Scientist: The target is a DUF4258 domain-containing protein from Bacillota.

Target sequence: MDTIKIEDIQALCNARKIIWSSHCAQRLIKRNIPKADVKNALLNGEIIEQYPTDYPYPSCLVLGLTLKQLYLHVVGAIGNEALFMITAYYPNRDKWMPDFKTRKEQKQ

Starting minibinder: GRSLREQLLGPTMREVRATMKRLVRRHIGDPRLQRSYERTIDRASDEQIRRFIESFFGYAPKRFPGPEDEEDLVLYFVDALQIFLYVMGNQ

Predicted starting complex, target first:
């Protein structure tokens, strides 16, 4: 399995090859996250976690910034020349260190 | 009712496929897409379906800001299922 590169995500975003899952759009509205902010976070963000064993396509977590400079987490999968948007959310400090790149130690 | 995990892990593959088709019919509004997805569910191998389900339950709870209840988990599964069926249907 190949790791996802941020450049591949950005190319698909710029080519308008984004597929929004049925419930992702509903979650974005509920969370007050415009699609423009998701795209901005992808275009200026970095991959902070890889999920290479996701089947059938690998996925990843991107940290980026909204247009108003708020931290945003975006989860997407890449396959078949498309970027599948799974979800996006404003990260919180309950689970993340102040940089929002490093997870706090998880309890099992 | 039976949890999504109980409906997908443990039953026969015939029952698992029936659950997947029911979720497609309940959550996908386009009849042409429903029919295409149901055919794809029938044609995907047992191994492909099991790998998909195991992938979903292995990672999904840890990477999202948590499904808040059973219904939210079902919606996350339906979204993942659409990606799986899109891929399998293009083979």

All structures and binding changes here are computational predictions, not laboratory measurements.

What does the binder mutation F84Y do?

Colleague: Binder F84, in helix 5, rests against target Y55 and P56. With tyrosine there, predicted affinity decreases. No reliable pose emerges, so I can only infer that the added hydroxyl suits this spot poorly.

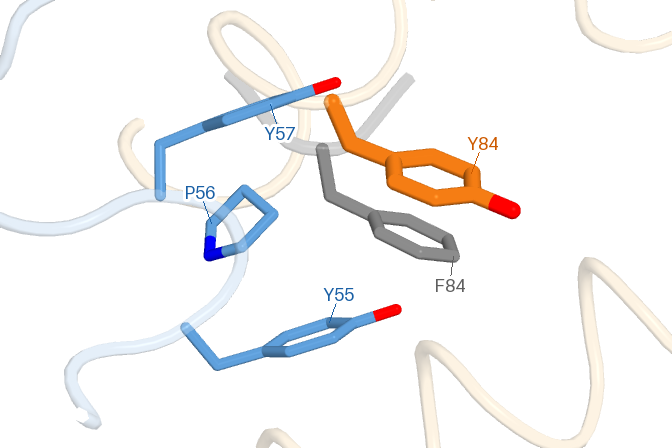
F84Y beside target Y55, P56 and Y57, with the old side chain gray, the new one orange and target residues blue. Throughout, dashed lines are the polar contacts of just the one model drawn; only those that persist from model to model count as bonds in the text.

Scientist: What about I83S, next door?

Colleague: Binder I83 lies against the target's F84. Serine lowers predicted affinity and leaves the binder's placement uncertain. A small polar group probably cannot cover that aromatic ring as isoleucine does.

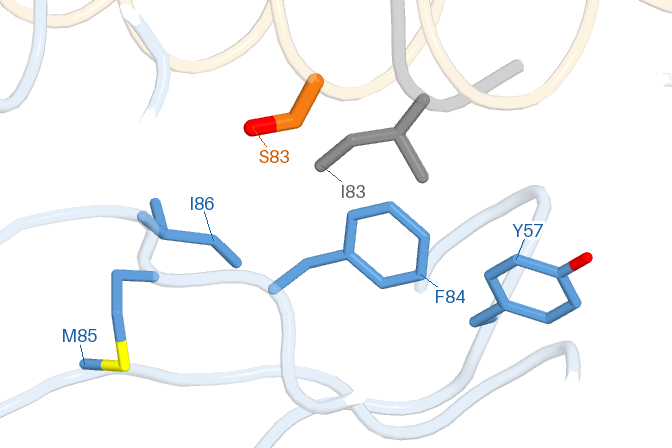
I83S with target Y57, F84, M85 and I86.

Scientist: And F84I, swapping the ring on target Y55 and P56 for a branched side chain?

Colleague: Predicted affinity decreases, and there is no dependable complex to inspect. Since isoleucine is also nonpolar, shape seems to matter as well as hydrophobicity.

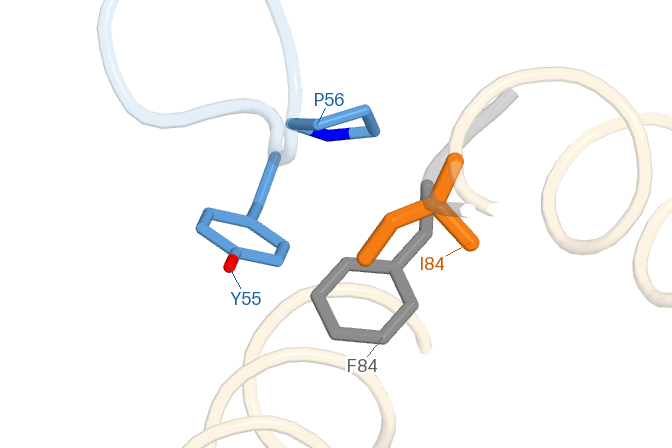
F84I with target Y55 and P56.

Scientist: How does F84K fare against those same target residues?

Colleague: Expected affinity falls, again without a clear binding arrangement. A flexible, charged chain is presumably a poor substitute for a flat ring against tyrosine and proline.

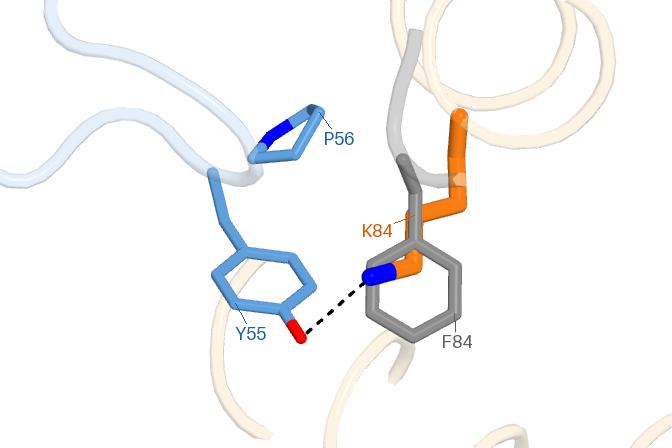
F84K near target Y55 and P56.

Scientist: What happens with Y76E, earlier in helix 5?

Colleague: Binder Y76 leans on target R27, and the mutation leaves predicted affinity about the same. Glutamate keeps that contact and forms salt bridges with target R27 and R31. These may only repay the cost of losing the ring and shedding water from the charges. The starting design remains the baseline.

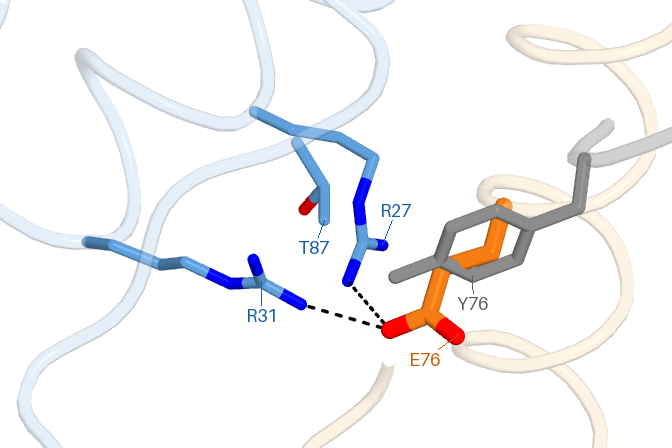
Y76E with target R27, R31 and T87.

Scientist: And D79M, which removes a charge from that helix?

Colleague: Binder D79 hydrogen-bonds to target S21 and H23 and pairs with target R27. Methionine decreases predicted affinity. Its contacts cannot be assigned confidently, but losing the carboxylate that serves those polar partners is a likely cause.

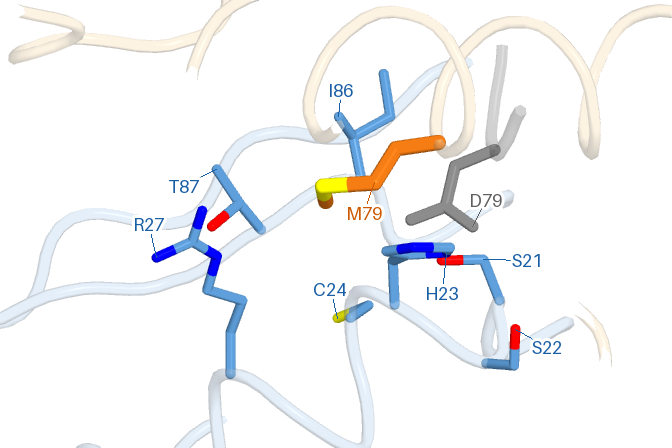
D79M among target S21, H23, R27 and their neighbors.

Scientist: What does L75E do, one turn away?

Colleague: Binder L75 sits against target H23. With glutamate, predicted affinity increases greatly. E75 hydrogen-bonds to that histidine and forms a salt bridge with target R27, so an acid appears to match this polar, basic patch better than leucine. Binder Q82 also gains a hydrogen bond to target S21, while binder D79 loses its own. This design becomes the baseline.

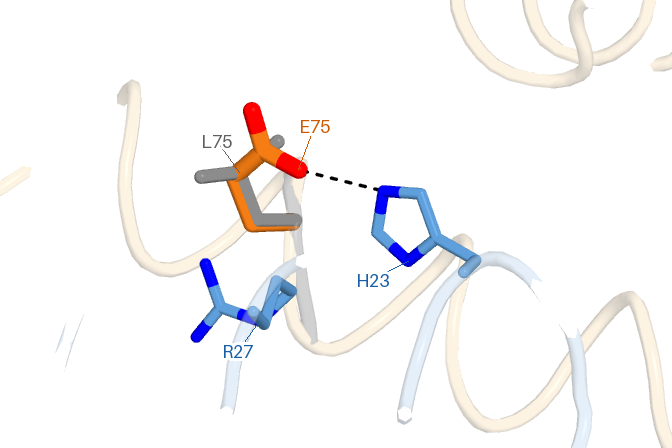
L75E with target H23 and R27, the old binder overlaid on the new pose.

Scientist: From there, what about Q82L?

Colleague: Binder Q82, in helix 5, hydrogen-bonds to target S21, S22 and the backbone of H23. Predicted affinity is essentially unchanged. Leucine nestles against target S21 and H23, and binder H27 also meets that histidine, so packing may offset the lost bonds. The baseline keeps glutamine.

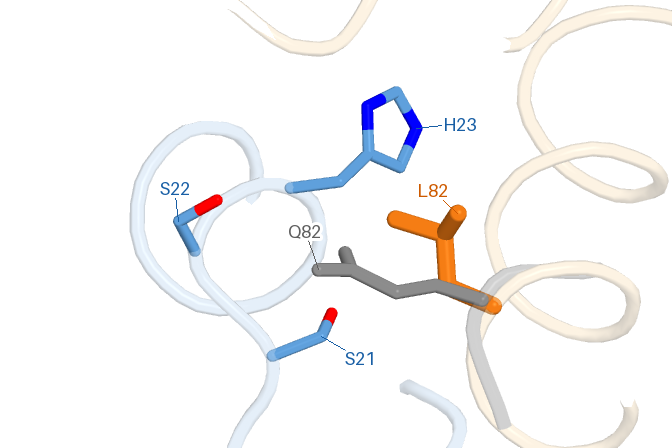
Q82L with target S21, S22 and H23.

Scientist: And V78N, on the same helix?

Colleague: Binder V78 touches target H23. The mutation brings a decrease in predicted affinity. Asparagine still reaches the histidine, but binder Q82 loses its hydrogen bond to target S21. A polar replacement may support the neighboring network less well than valine.

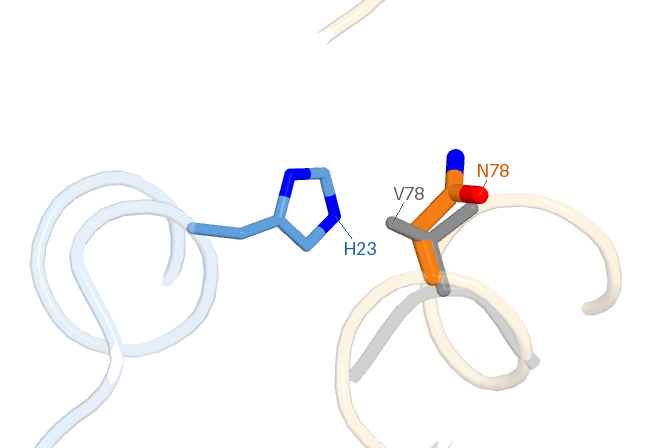
V78N beside target H23.

Scientist: What about V87W, toward the end of helix 5?

Colleague: Binder V87 fits against target P56, Y57 and F84. Predicted affinity drops with tryptophan, which contacts target Y55, P56 and Y57 but leaves the target's F84. Binder Q82 also loses its bonds to target S22 and H23, suggesting that the bulky ring shifts the helix.

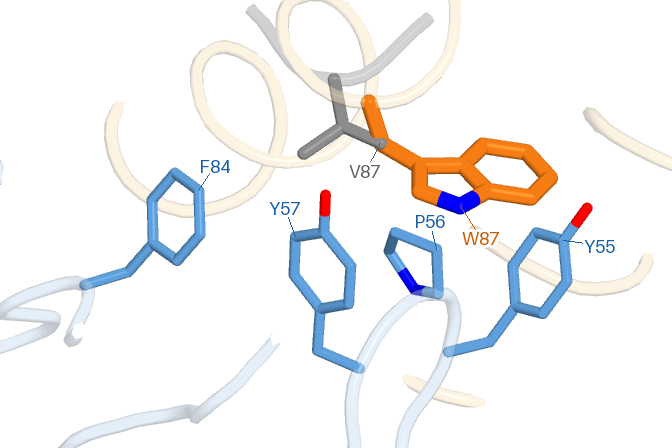
V87W with target Y55, P56, Y57 and F84.

Scientist: How does A80K fare, in the middle of that helix?

Colleague: Binder A80 has no consistent contact with the target. Lysine produces a large increase in predicted affinity. It forms a salt bridge with target D54 and lies against target I86, so its long hydrocarbon stem and charged tip probably both help. Elsewhere, binder D69 pairs with target K95, and binder P65 moves from target Y89 to Q106. K80 joins E75 in the baseline.

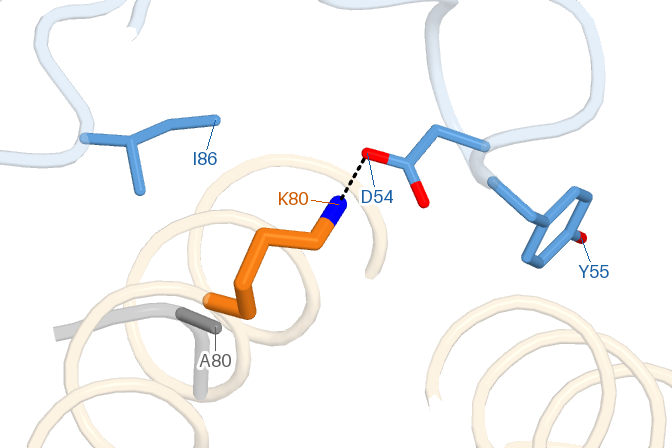
A80K with target D54, Y55 and I86.

Scientist: On that baseline, what does F84W do?

Colleague: Binder F84 still rests on target Y55 and P56, and enlarging it decreases predicted affinity. Tryptophan keeps both partners, though binder S55 stops packing against target D54. The contacts explain little, but all the substitutions here are consistent with a site fitted to phenylalanine's size and nonpolar ring.

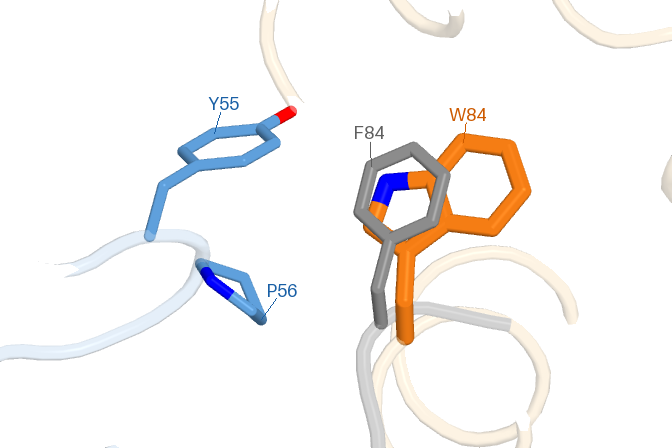
F84W against target Y55 and P56.

Scientist: Over in helix 4, what about Y59H?

Colleague: Binder Y59 contacts target Y51 and D54 and hydrogen-bonds to the side chain and backbone of target T53. Predicted affinity goes down. Histidine stays against Y51 and hydrogen-bonds to D54, but loses T53, probably because it lacks the reach of tyrosine's hydroxyl.

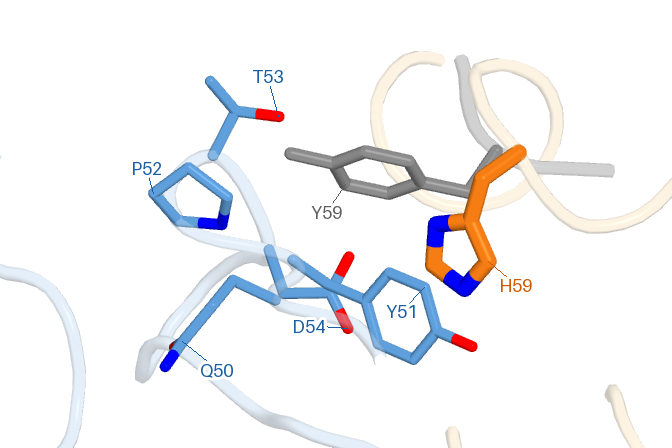
Y59H with target Y51, T53, D54 and nearby residues.

Scientist: Binder R63, also in helix 4, hydrogen-bonds to target Y51 and sits near the like charge of target R103. What does R63A do?

Colleague: It decreases predicted affinity. Alanine's backbone hydrogen-bonds to target Y89, but the bond to Y51 disappears, as does the salt bridge from binder D69 to target K95. Those losses apparently outweigh any relief from repulsion.

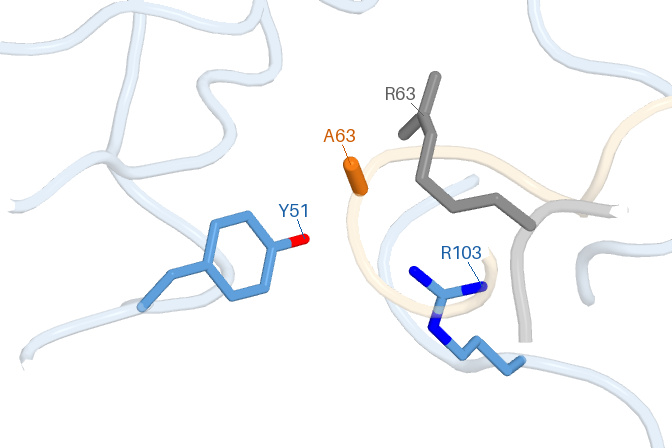
R63A with target Y51 and R103, the old binder overlaid on the new pose.

Scientist: What about V78S, at the valine touching target H23?

Colleague: Computed affinity declines. Serine maintains the contact, but binder Q82 loses its hydrogen bonds to target S21, S22 and H23. As with asparagine, this suggests that valine's nonpolar branches help seat this stretch of helix.

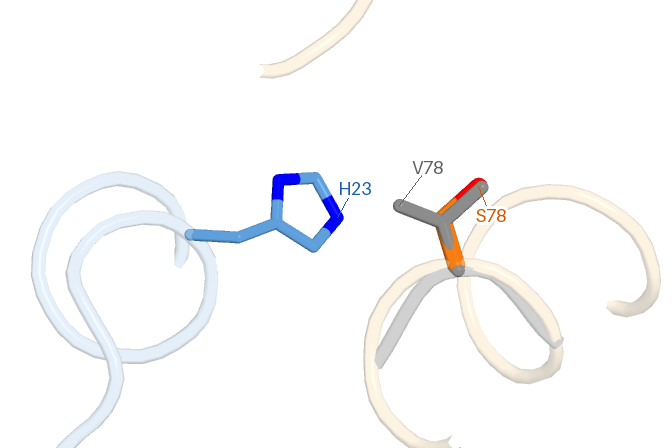
V78S beside target H23.

Scientist: And K80G, at the lysine contacting target D54 and I86?

Colleague: Predicted affinity decreases sharply. Glycine makes no lasting contact, and binder D69 again parts from target K95. This supports the importance of lysine's reach, although glycine may also destabilize the helix.

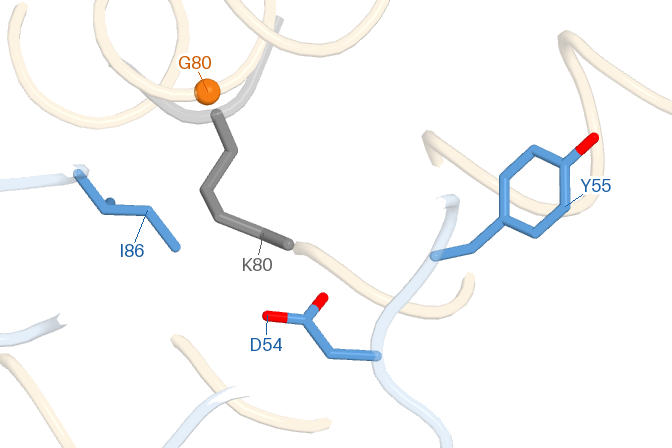
K80G with target D54, Y55 and I86.

Scientist: What happens with F52Q?

Colleague: Binder F52, in helix 4, presses against target Y55. Predicted affinity is lower with glutamine, which only grazes target Y55 and P56. It probably lacks the broad nonpolar face needed to cover the tyrosine.

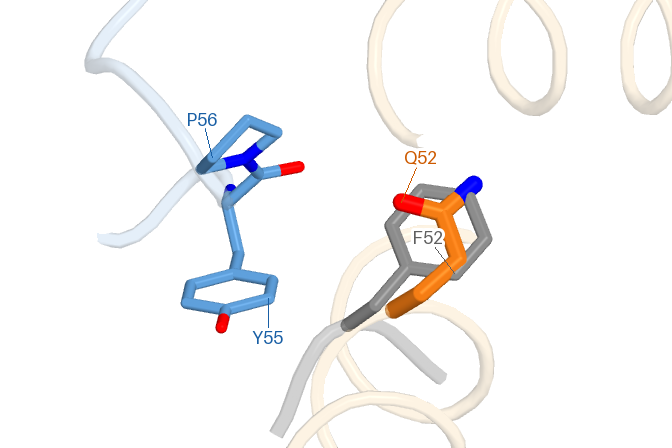
F52Q near target Y55 and P56.

Scientist: And F52W, offering target Y55 a larger ring?

Colleague: Here too, predicted affinity decreases. Tryptophan still meets Y55, but binder F84 loses contact with target P56. The extra bulk may disturb adjacent packing.

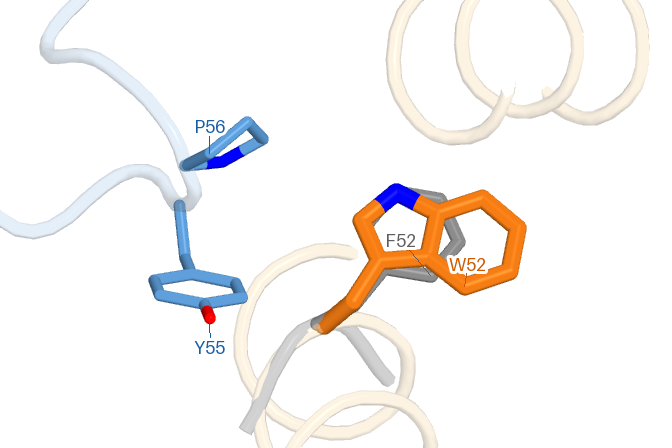
F52W with target Y55 and P56.

Scientist: How about F52Y, adding a hydroxyl to the ring on target Y55?

Colleague: Modelled affinity falls. Tyrosine keeps the same partner, so the contacts do not explain the result. Partly burying a hydroxyl could carry a cost.

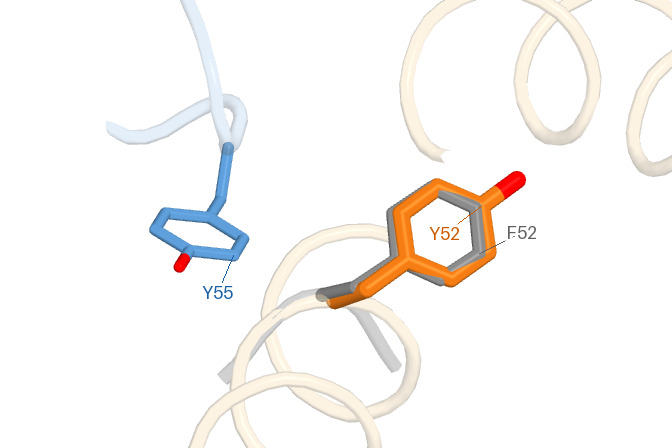
F52Y beside target Y55.

Scientist: Which design is best overall?

Colleague: The one carrying L75E and A80K, whose predicted affinity is far above that of the start and whose interface is confidently modelled.

Its sequence: GRSLREQLLGPTMREVRATMKRLVRRHIGDPRLQRSYERTIDRASDEQIRRFIESFFGYAPKRFPGPEDEEDLVEYFVDKLQIFLYVMGNQ

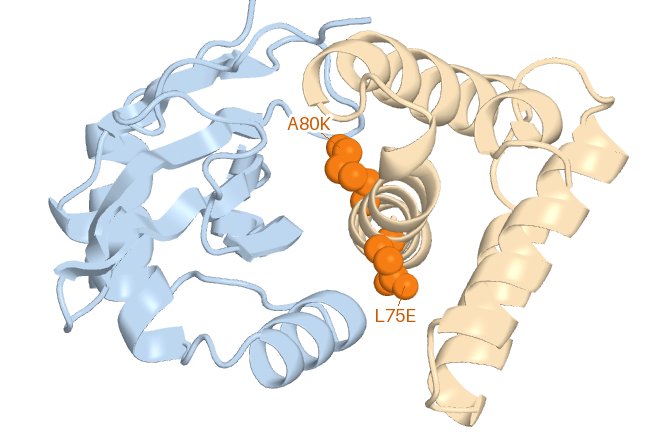
The whole final complex, with the target pale blue, the binder pale orange and the side chains from L75E and A80K as orange spheres.

Scientist: So what does this target want from a binder?

Colleague: The predictions favor well-placed complementary charges: acids at binder positions 75 and 79 facing target H23 and R27, and lysine at binder position 80 reaching target D54 and I86. Extra salt bridges alone need not help, as Y76E shows.

They also favor closely fitted nonpolar side chains. Binder F52 and F84 cover target Y55, with the latter also on P56. Binder I83 and V87 cover the surface around the target's F84, and binder V78 supports target H23. In helix 4, binder Y59 and R63 supply long side chains that hydrogen-bond to target T53 and Y51, respectively.

Binder positions 76 and 82 tolerate the replacements tried. The predictions argue against making the nonpolar contacts polar, putting tryptophan at binder positions 52, 84 or 87, removing the acid at 79, or shortening the side chains at 59, 63 and 80.